# Reading a nanobody interface, one mutant at a time

The target is a putative DNA helicase from Bacillales, possibly just one domain of it.

Target sequence: MSKQSIVTQQFFKDLFQLSKKEQKQVAKTIKLMEQDITHPSLNCHAVKGTPYHEVYVNMDIRIIFEFNEDLYVLFRAVHHDMLDRL

The binder is a nanobody (VHH), with binding loops CDR1, CDR2 and CDR3.

Starting design: QVQLQESGGGLVQAGGSLKLSCTASGLTFRLYTMGWFRQIARKKREFVASIFPYDGSTNYLDSVKGRFIISRDDAKNTLYLQMNSLKPEDTAVYYCAAGLGKGVLTAEDEYDYWGQGTQVTVSS

In silico complex, binder last:
């Protein structure tokens, strides 16, 4: 059973700062998350010290999200070096 | 595989109404701007209406404003076009389209995925 996701305002702001190609990659990654969050290419894991999780879109872009019982709540779509500057 | 499937076209008398549907699969529908285009025989496809995913803001071709209503149901992955007060000049093949991007997507090349089209014929 696939899960659905909720897209936050900040996630849309992040998305529209990415190139069109990167936006398509993000959209495909969300589809894969909704089908199978355990897929190896997602590399889904907890973000240490936070209630958040992340998945890999590619070598550079990450989706930051939170599990809800039946949903994913998508907060950020950012280049991974931005995460290092928190 | 992304698929967009239009339905609801047909023959209707001038002044009548018709509601088109477009069911989407294989994409994360709620991220996409959805649009309707139409093609009158041997002419370039023209923009009809679009609806932005986040806030539901809409844009319409001037000649259909007040007569056509675009809407979306993200839970059902479905786009709609309610067409009222139909005129013979509305006769066309209507296409569902999906694209990523901020704001008003009115140009054909801003949309990545297209349906097969559904014929709407308005008789006088």
């Amino acid at each position: 059973m696939s899960k659905q996701s909720i897209v936050t305002q900040q996630f849309f702001k992040d998305l529209f700062q990415l190139s069109k190609k990167e936006q398509k990659q993000v959209a495909k990654t969300i589809k894969l998350m909704e089908q199978d969050i355990t897929h190896p290419s997602l590399n889904c894991h907890a973000v240490k010290g936070t209630p958040y999780h992340e998945v890999y879109v590619n070598m550079d872009i990450r989706i930051i999200f939170e599990f809800n019982e039946d949903l994913y709540v998508l907060f950020r779509a950012v280049h991974h070096d931005m995460l290092d500057r928190l | 595989q992304v698929q967009l499937q239009e339905s609801g076209g047909g023959l209707v008398q001038a002044g009548g109404s018709l509601k088109l549907s477009c069911t989407a699969s294989g994409l994360t529908f709620r991220l996409y701007t959805m649009g309707w285009f139409r093609q009158i025989a041997r002419k370039k496809r023209e923009f009809v209406a679009s609806i932005f995913p986040y806030d539901g803001s809409t844009n319409y071709l001037d000649s259909v404003k007040g007569r056509f209503i675009i809407s979306r149901d993200d839970a059902k992955n479905t786009l709609y076009l309610q067409m009222n007060s139909l005129k013979p000049e509305d006769t066309a093949v209507y296409y569902c389209a999906a694209g990523l991007g901020k704001g008003v997507l009115t140009a054909e090349d801003e949309y990545d995925y297209w349906g097969q089209g559904t014929q709407v014929t308005v008789s006088s």

Residues are numbered sequentially along each chain, not by an antibody scheme. The target's site joins a short strand, Ser5 to Val7, to a helical surface. That surface offers nonpolar Phe12, Leu15, Phe16, Ala27 and Ile30, polar Gln9 and Gln23, and charged Lys20, Lys24, Lys31 and Glu34.

All structures and binding effects here are computed estimates that experiments would have to confirm. Each mutant changes the binder and is compared with the template, the best design so far, which is initially the starting design.

## Mutant 1

Problem: Would Thr28Trp/Arg30Val/Lys102Phe be a stronger or a weaker candidate for binding?

Solution: Much weaker, the prediction says. In the template's CDR1, Thr28 hydrogen-bonds to the target's backbone at Ala27 and Lys31 and rests against Ile30. Binder Arg30 reaches target Ser5, Val7 and Glu34, while Lys102 in CDR3 lies against target Phe16. The mutant has no reliable placement. Losing the threonine hydroxyl and the arginine's polar contacts may explain this, though no single change can be blamed.

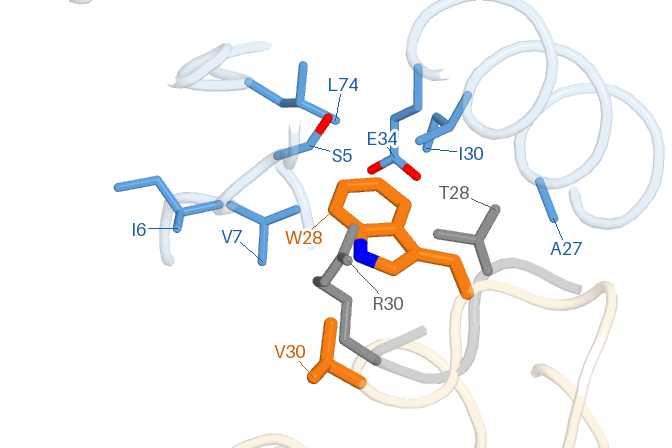
Thr28Trp/Arg30Val near target Ser5, Val7, Ala27, Ile30 and Glu34, with old side chains gray, new ones orange and target residues blue. Here and below, any dashes link polar atoms that lie close in one sampled model; the text goes by what most predictions agree on, which may be fewer bonds.

## Mutant 2

Problem: If I introduce Gly26His/Pro53Phe/Tyr54Trp, does binding go down?

Solution: Yes, predicted binding drops. The template's Gly26 in CDR1 only grazes target Lys31. In CDR2, Pro53 and Tyr54 both meet target Phe12, and Tyr54 also meets Gln9. The mutant's position is uncertain, perhaps because two enlarged neighbors crowd Phe12.

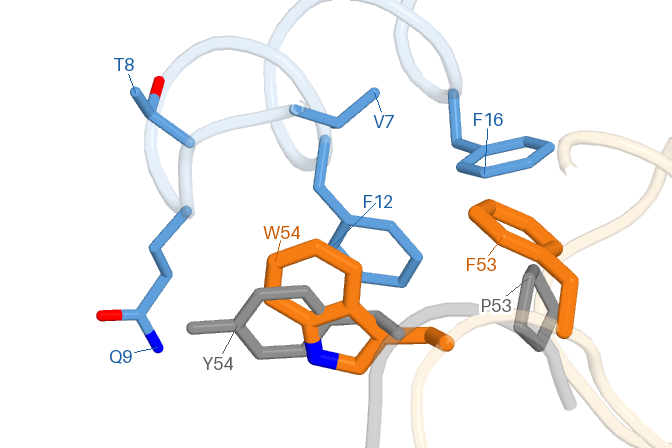
Pro53Phe/Tyr54Trp beside target Gln9, Phe12 and Phe16.

## Mutant 3

Problem: Does Leu27Val/Leu100Trp represent an improvement in binding?

Solution: No, it is a large predicted regression. Binder Leu27 in CDR1 hardly reaches target Lys31. Leu100 in CDR3 is more involved, lying against target Gln23 and Lys24 while its backbone hydrogen-bonds to Lys20. No convincing complex emerges, and tryptophan may be too bulky for the leucine's place.

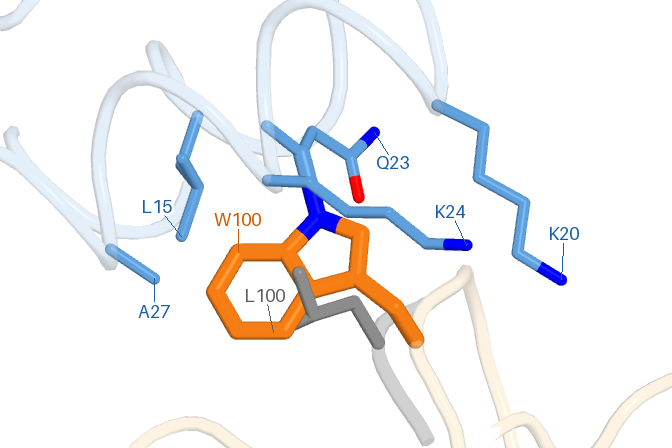
Leu100Trp among target Lys20, Gln23, Lys24 and Ala27.

## Mutant 4

Problem: What is the binding consequence of Tyr54Phe/Leu100Phe/Glu110Asn?

Solution: Sharply reduced binding is predicted. The binder loses the hydroxyl of Tyr54, near target Gln9, and gains a ring at position 100. It also loses the charge of Glu110 in CDR3, whose backbone bonds to target Lys20. The model cannot place this mutant with confidence. A rigid ring may fit poorly, and removing an acid could lessen attraction to the target's lysines.

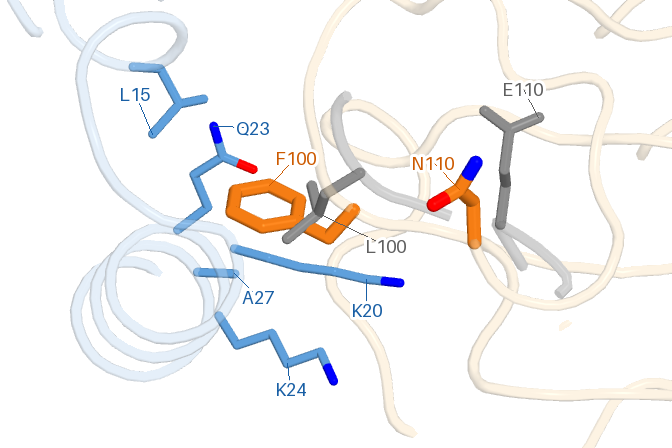
Leu100Phe/Glu110Asn near target Lys20, Gln23 and Lys24.

## Mutant 5

Problem: Is Phe52Arg/Lys102Gly a stronger or a weaker candidate?

Solution: Stronger, by prediction. Binder Phe52 in CDR2 and Lys102 in CDR3 both lean on target Phe16, which their replacements only brush. Nearby, however, binder Leu100 now nestles against target Lys20, and the backbone of Gly101 gains a hydrogen bond to Gln23. A flexible glycine may let CDR3 settle closer, although the two changes are not tested separately. This mutant becomes the template.

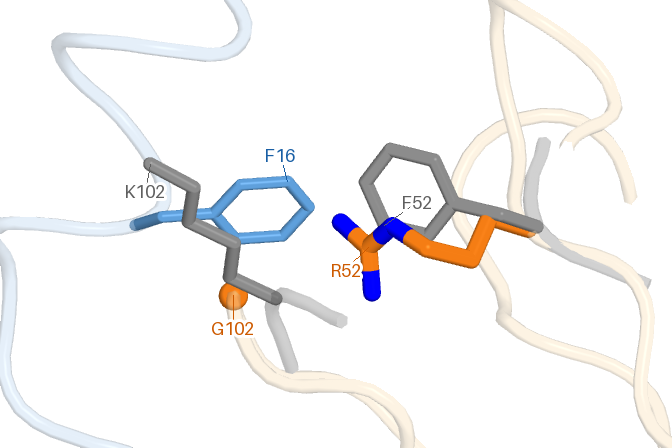
Phe52Arg/Lys102Gly beside target Phe16.

## Mutant 6

Problem: If I introduce Asp112Asn, does binding go down?

Solution: Yes, it falls steeply in the prediction. Binder Asp112 in CDR3 forms salt bridges with target Lys20 and Lys24. Asparagine is nearly the same shape but neutral, and with it the binder finds no dependable position. Because this change comes alone, it is good evidence that the negative charge matters.

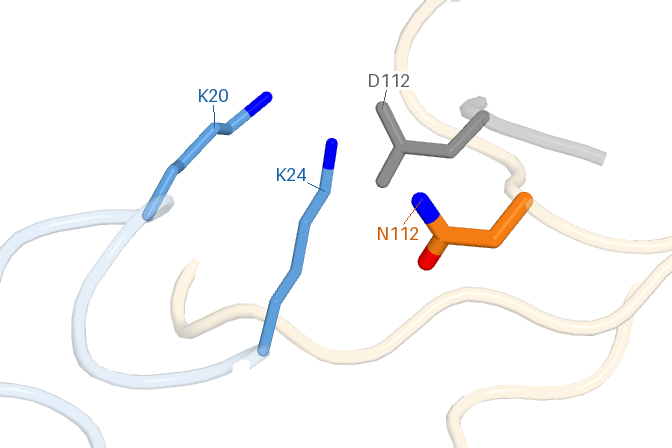
Asp112Asn facing target Lys20 and Lys24.

## Mutant 7

Problem: Does Thr33Val/Gly101Ser improve binding?

Solution: No, the model indicates a regression. Binder Thr33 in CDR1 has no lasting contact with the target, while Gly101 bonds through its backbone to target Gln23. The mutant's arrangement is unresolved. Serine could keep that bond in principle, so the contacts give no direct explanation, but the loop may need glycine's conformational freedom.

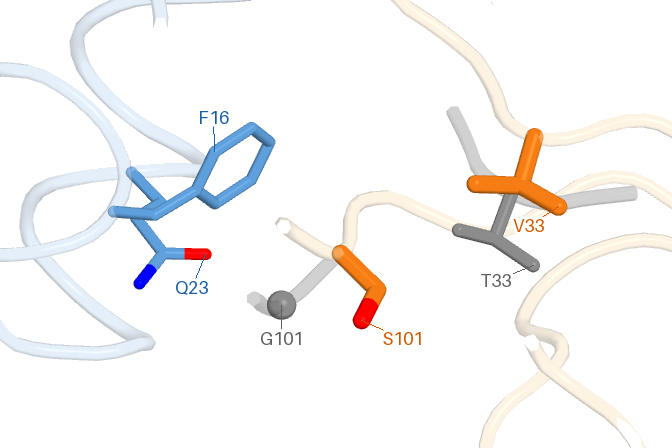
Thr33Val/Gly101Ser with target Phe16 and Gln23.

## Mutant 8

Problem: What does Arg30Leu/Leu31Ile/Gly102Phe do to binding?

Solution: Predicted binding is reduced. The template's Arg30 hydrogen-bonds to target Ser5 and pairs with Glu34, neither of which a leucine side chain can do. Binder Leu31 in CDR1 sits among target Val7, Phe12 and Ala27, and Gly102 skims Phe16. No trustworthy complex results. The lost polar group or a stiffer CDR3 could be responsible, and the conservative change at 31 cannot be judged separately.

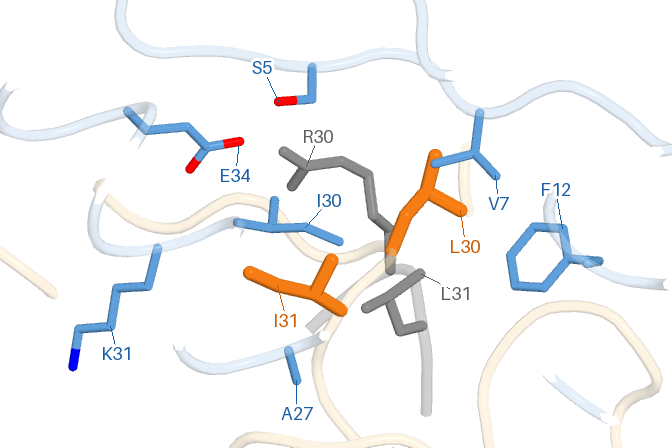
Arg30Leu/Leu31Ile near target Ser5, Val7, Phe12, Ala27 and Glu34.

## Mutant 9

Problem: Would Leu27Ser/Leu31Tyr make a stronger or a weaker candidate?

Solution: Far weaker, as modelled. Binder Leu27 is at the interface's edge, but Leu31 occupies the nonpolar patch of target Val7, Phe12 and Ala27. The mutant has no well-defined docking. Tyrosine may be too long and polar for that patch, and serine at 27 could also loosen CDR1.

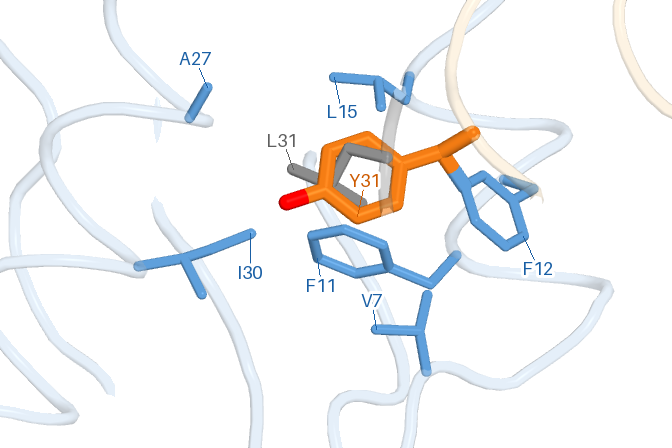
Leu31Tyr among target Val7, Phe12, Leu15, Ala27 and Ile30.

## Mutant 10

Problem: If I introduce Leu31Ile/Tyr54Asn/Asp112Glu, does binding go down?

Solution: No, predicted binding goes up. Binder Ile31 keeps the leucine's contacts and adds target Leu15. Asn54 stays against target Phe12, reaches Phe16, and makes a backbone hydrogen bond to Gln9, where tyrosine only rested. Glu112 keeps the charge and the salt bridge to target Lys24, though not the one to Lys20. Elsewhere, binder Arg30 loses a hydrogen bond to target Ser5.

A closer fit around Phe12 may outweigh these losses, but the credit belongs to the set. All three changes enter the template.

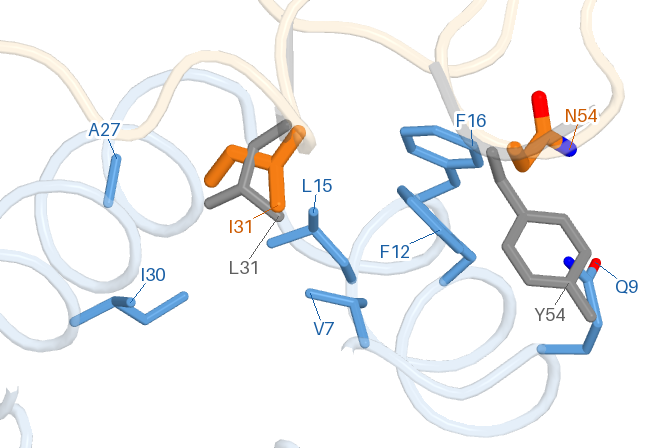
Leu31Ile/Tyr54Asn near target Val7, Gln9, Phe12, Leu15 and Phe16.

## Mutant 11

Problem: Is Ile31Pro/Arg52Ile/Leu100Asp an improvement?

Solution: No, a severe regression is predicted. Binder Arg52 has little contact with target Phe16, but the other two positions are closely engaged. Proline may distort CDR1 where Ile31 fills the nonpolar patch. Aspartate might seem suited to target Lys20 and Lys24, yet Leu100 probably benefits from their hydrocarbon stems. The mutant cannot be reliably positioned.

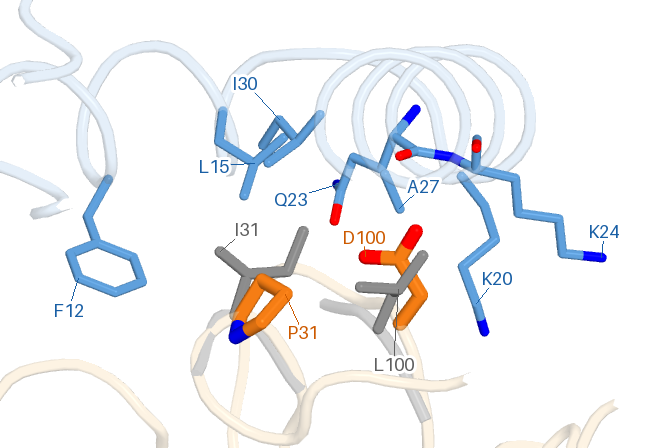
Ile31Pro/Leu100Asp laid onto the template's pose, near target Phe12, Leu15, Lys20, Gln23 and Lys24.

## Mutant 12

Problem: How does Ile31Lys/Gly101Trp affect binding?

Solution: It greatly reduces predicted binding. The binder now presents a charge where Ile31 meets target Val7, Phe12, Leu15 and Ala27, and a large ring where Gly101 approaches Gln23. Burying the charge or crowding the loop could each explain why no clear binding mode appears.

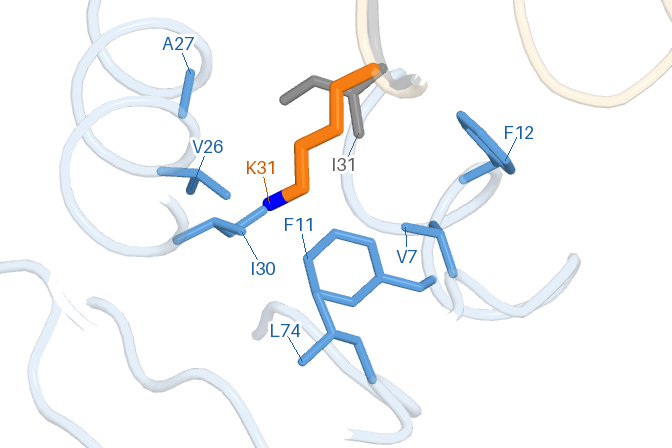
Ile31Lys laid onto the template's pose, among target Val7, Phe12, Ala27 and Ile30.

## Mutant 13

Problem: Would Asn54Asp be a stronger or a weaker candidate?

Solution: Stronger, the computation suggests. Like asparagine, the binder's Asp54 bonds through its backbone to target Gln9 and lies against Phe12 and Phe16. The gain belongs to this change alone, but the unchanged contacts do not explain it. Longer-range attraction to a lysine-rich target is one possibility. Asp54 is carried forward.

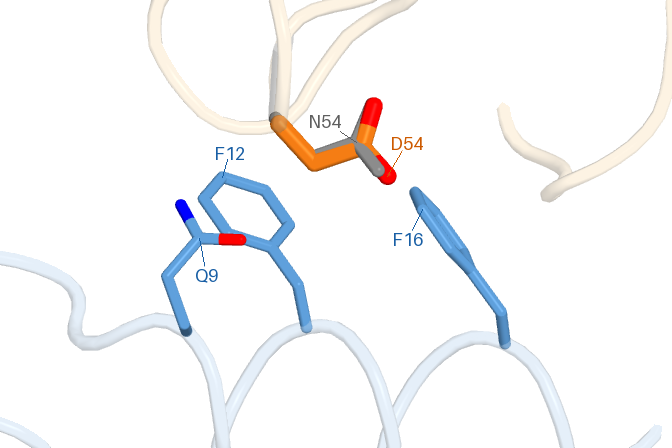
Asn54Asp beside target Gln9, Phe12 and Phe16.

## Mutant 14

Problem: If I introduce Gly26Tyr/Arg30His, does binding go down?

Solution: No, it rises in the model. In this template, binder Arg30 retains only its contact with target Val7. His30 keeps that and restores a hydrogen bond to Ser5, which its compact polar ring may be better placed to reach. Tyr26, like glycine, just grazes target Lys31.

Binder Leu27 also gains a backbone hydrogen bond to target Lys31, and Thr28 settles against Ala27, while Glu110 loses its backbone bond to Lys20. CDR1 seems better seated, through either change or both. The pair joins the template.

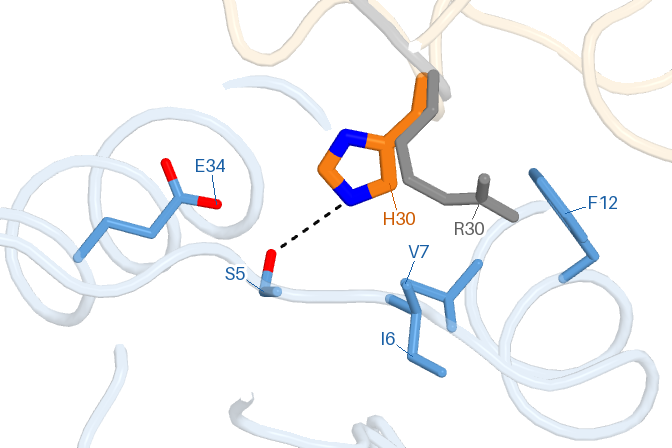
Arg30His near target Ser5, Val7 and Glu34.

## Mutant 15

Problem: Does Tyr32Ile/Leu100Asn bring an improvement?

Solution: No, predicted binding is far poorer. Binder Tyr32 in CDR1 covers target Ala27, and Leu100 spans Lys20, Gln23 and Lys24. The mutant's placement is doubtful. Isoleucine may fall short of Ala27, and asparagine offers little of leucine's nonpolar surface.

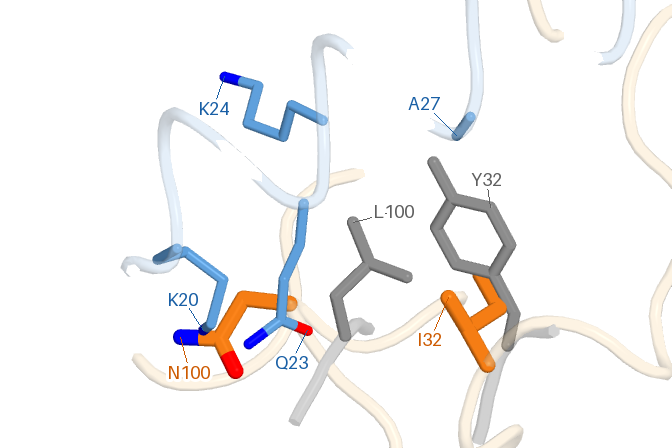
Tyr32Ile/Leu100Asn laid onto the template's pose, near target Lys20, Gln23, Lys24 and Ala27.

## Mutant 16

Problem: What follows for binding from Leu27Phe/Thr28Trp/Pro53Val?

Solution: A large reduction is predicted. In the template, Leu27 bonds through its backbone to target Lys31, and Pro53 touches Phe12. Binder Thr28 fits against target Ala27 and Ile30 and hydrogen-bonds to the backbone of Ala27. The model offers no credible complex for the mutant. As in mutant 1, tryptophan may overfill the threonine's place, though the other changes could contribute.

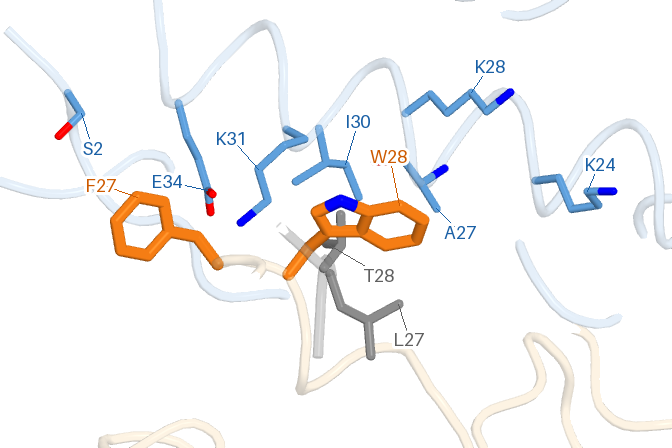
Leu27Phe/Thr28Trp laid onto the template's pose, near target Ala27, Ile30, Lys31 and Glu34.

## The resulting design

The best design is mutant 14, which differs from the start by Gly26Tyr/Arg30His/Leu31Ile/Phe52Arg/Tyr54Asp/Lys102Gly/Asp112Glu. It is predicted to bind far better than the start, and its interface is modelled with confidence.

Final design: QVQLQESGGGLVQAGGSLKLSCTASYLTFHIYTMGWFRQIARKKREFVASIRPDDGSTNYLDSVKGRFIISRDDAKNTLYLQMNSLKPEDTAVYYCAAGLGGGVLTAEDEYEYWGQGTQVTVSS

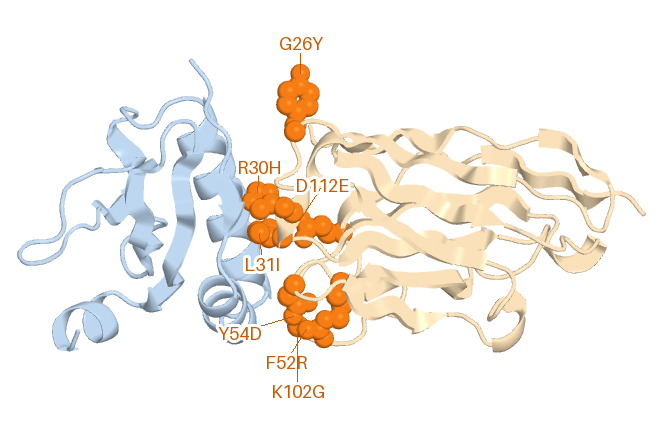
The whole final complex, with the target pale blue, the binder pale orange and side chains that differ from the start as orange spheres.

## What this target wants

In CDR1, the predictions favor a medium-sized aliphatic residue at binder position 31, where isoleucine meets target Val7, Phe12, Leu15, Ala27 and Ile30. Around it they favor small, hydroxyl-bearing Thr28 and the ring of Tyr32 against target Ala27, with His30 bonding to Ser5.

In CDR2, they favor compact residues against target Phe12: Pro53 and a short polar side chain at 54, with aspartate ahead of asparagine.

In CDR3, they favor nonpolar Leu100 along target Lys20, Gln23 and Lys24, glycines at 101 and 102, and an acid at 112. The final Glu112 touches target Lys24 without a modelled salt bridge, so its charge may act more diffusely.

The clearest thing to avoid is neutralizing binder position 112. The predictions also disfavor tryptophan at 28, purely aliphatic residues at 30, tyrosine, proline or lysine at 31, aromatic or short polar residues at 100, and added side chains at 101. These latter warnings come from combined changes, so each is less certain.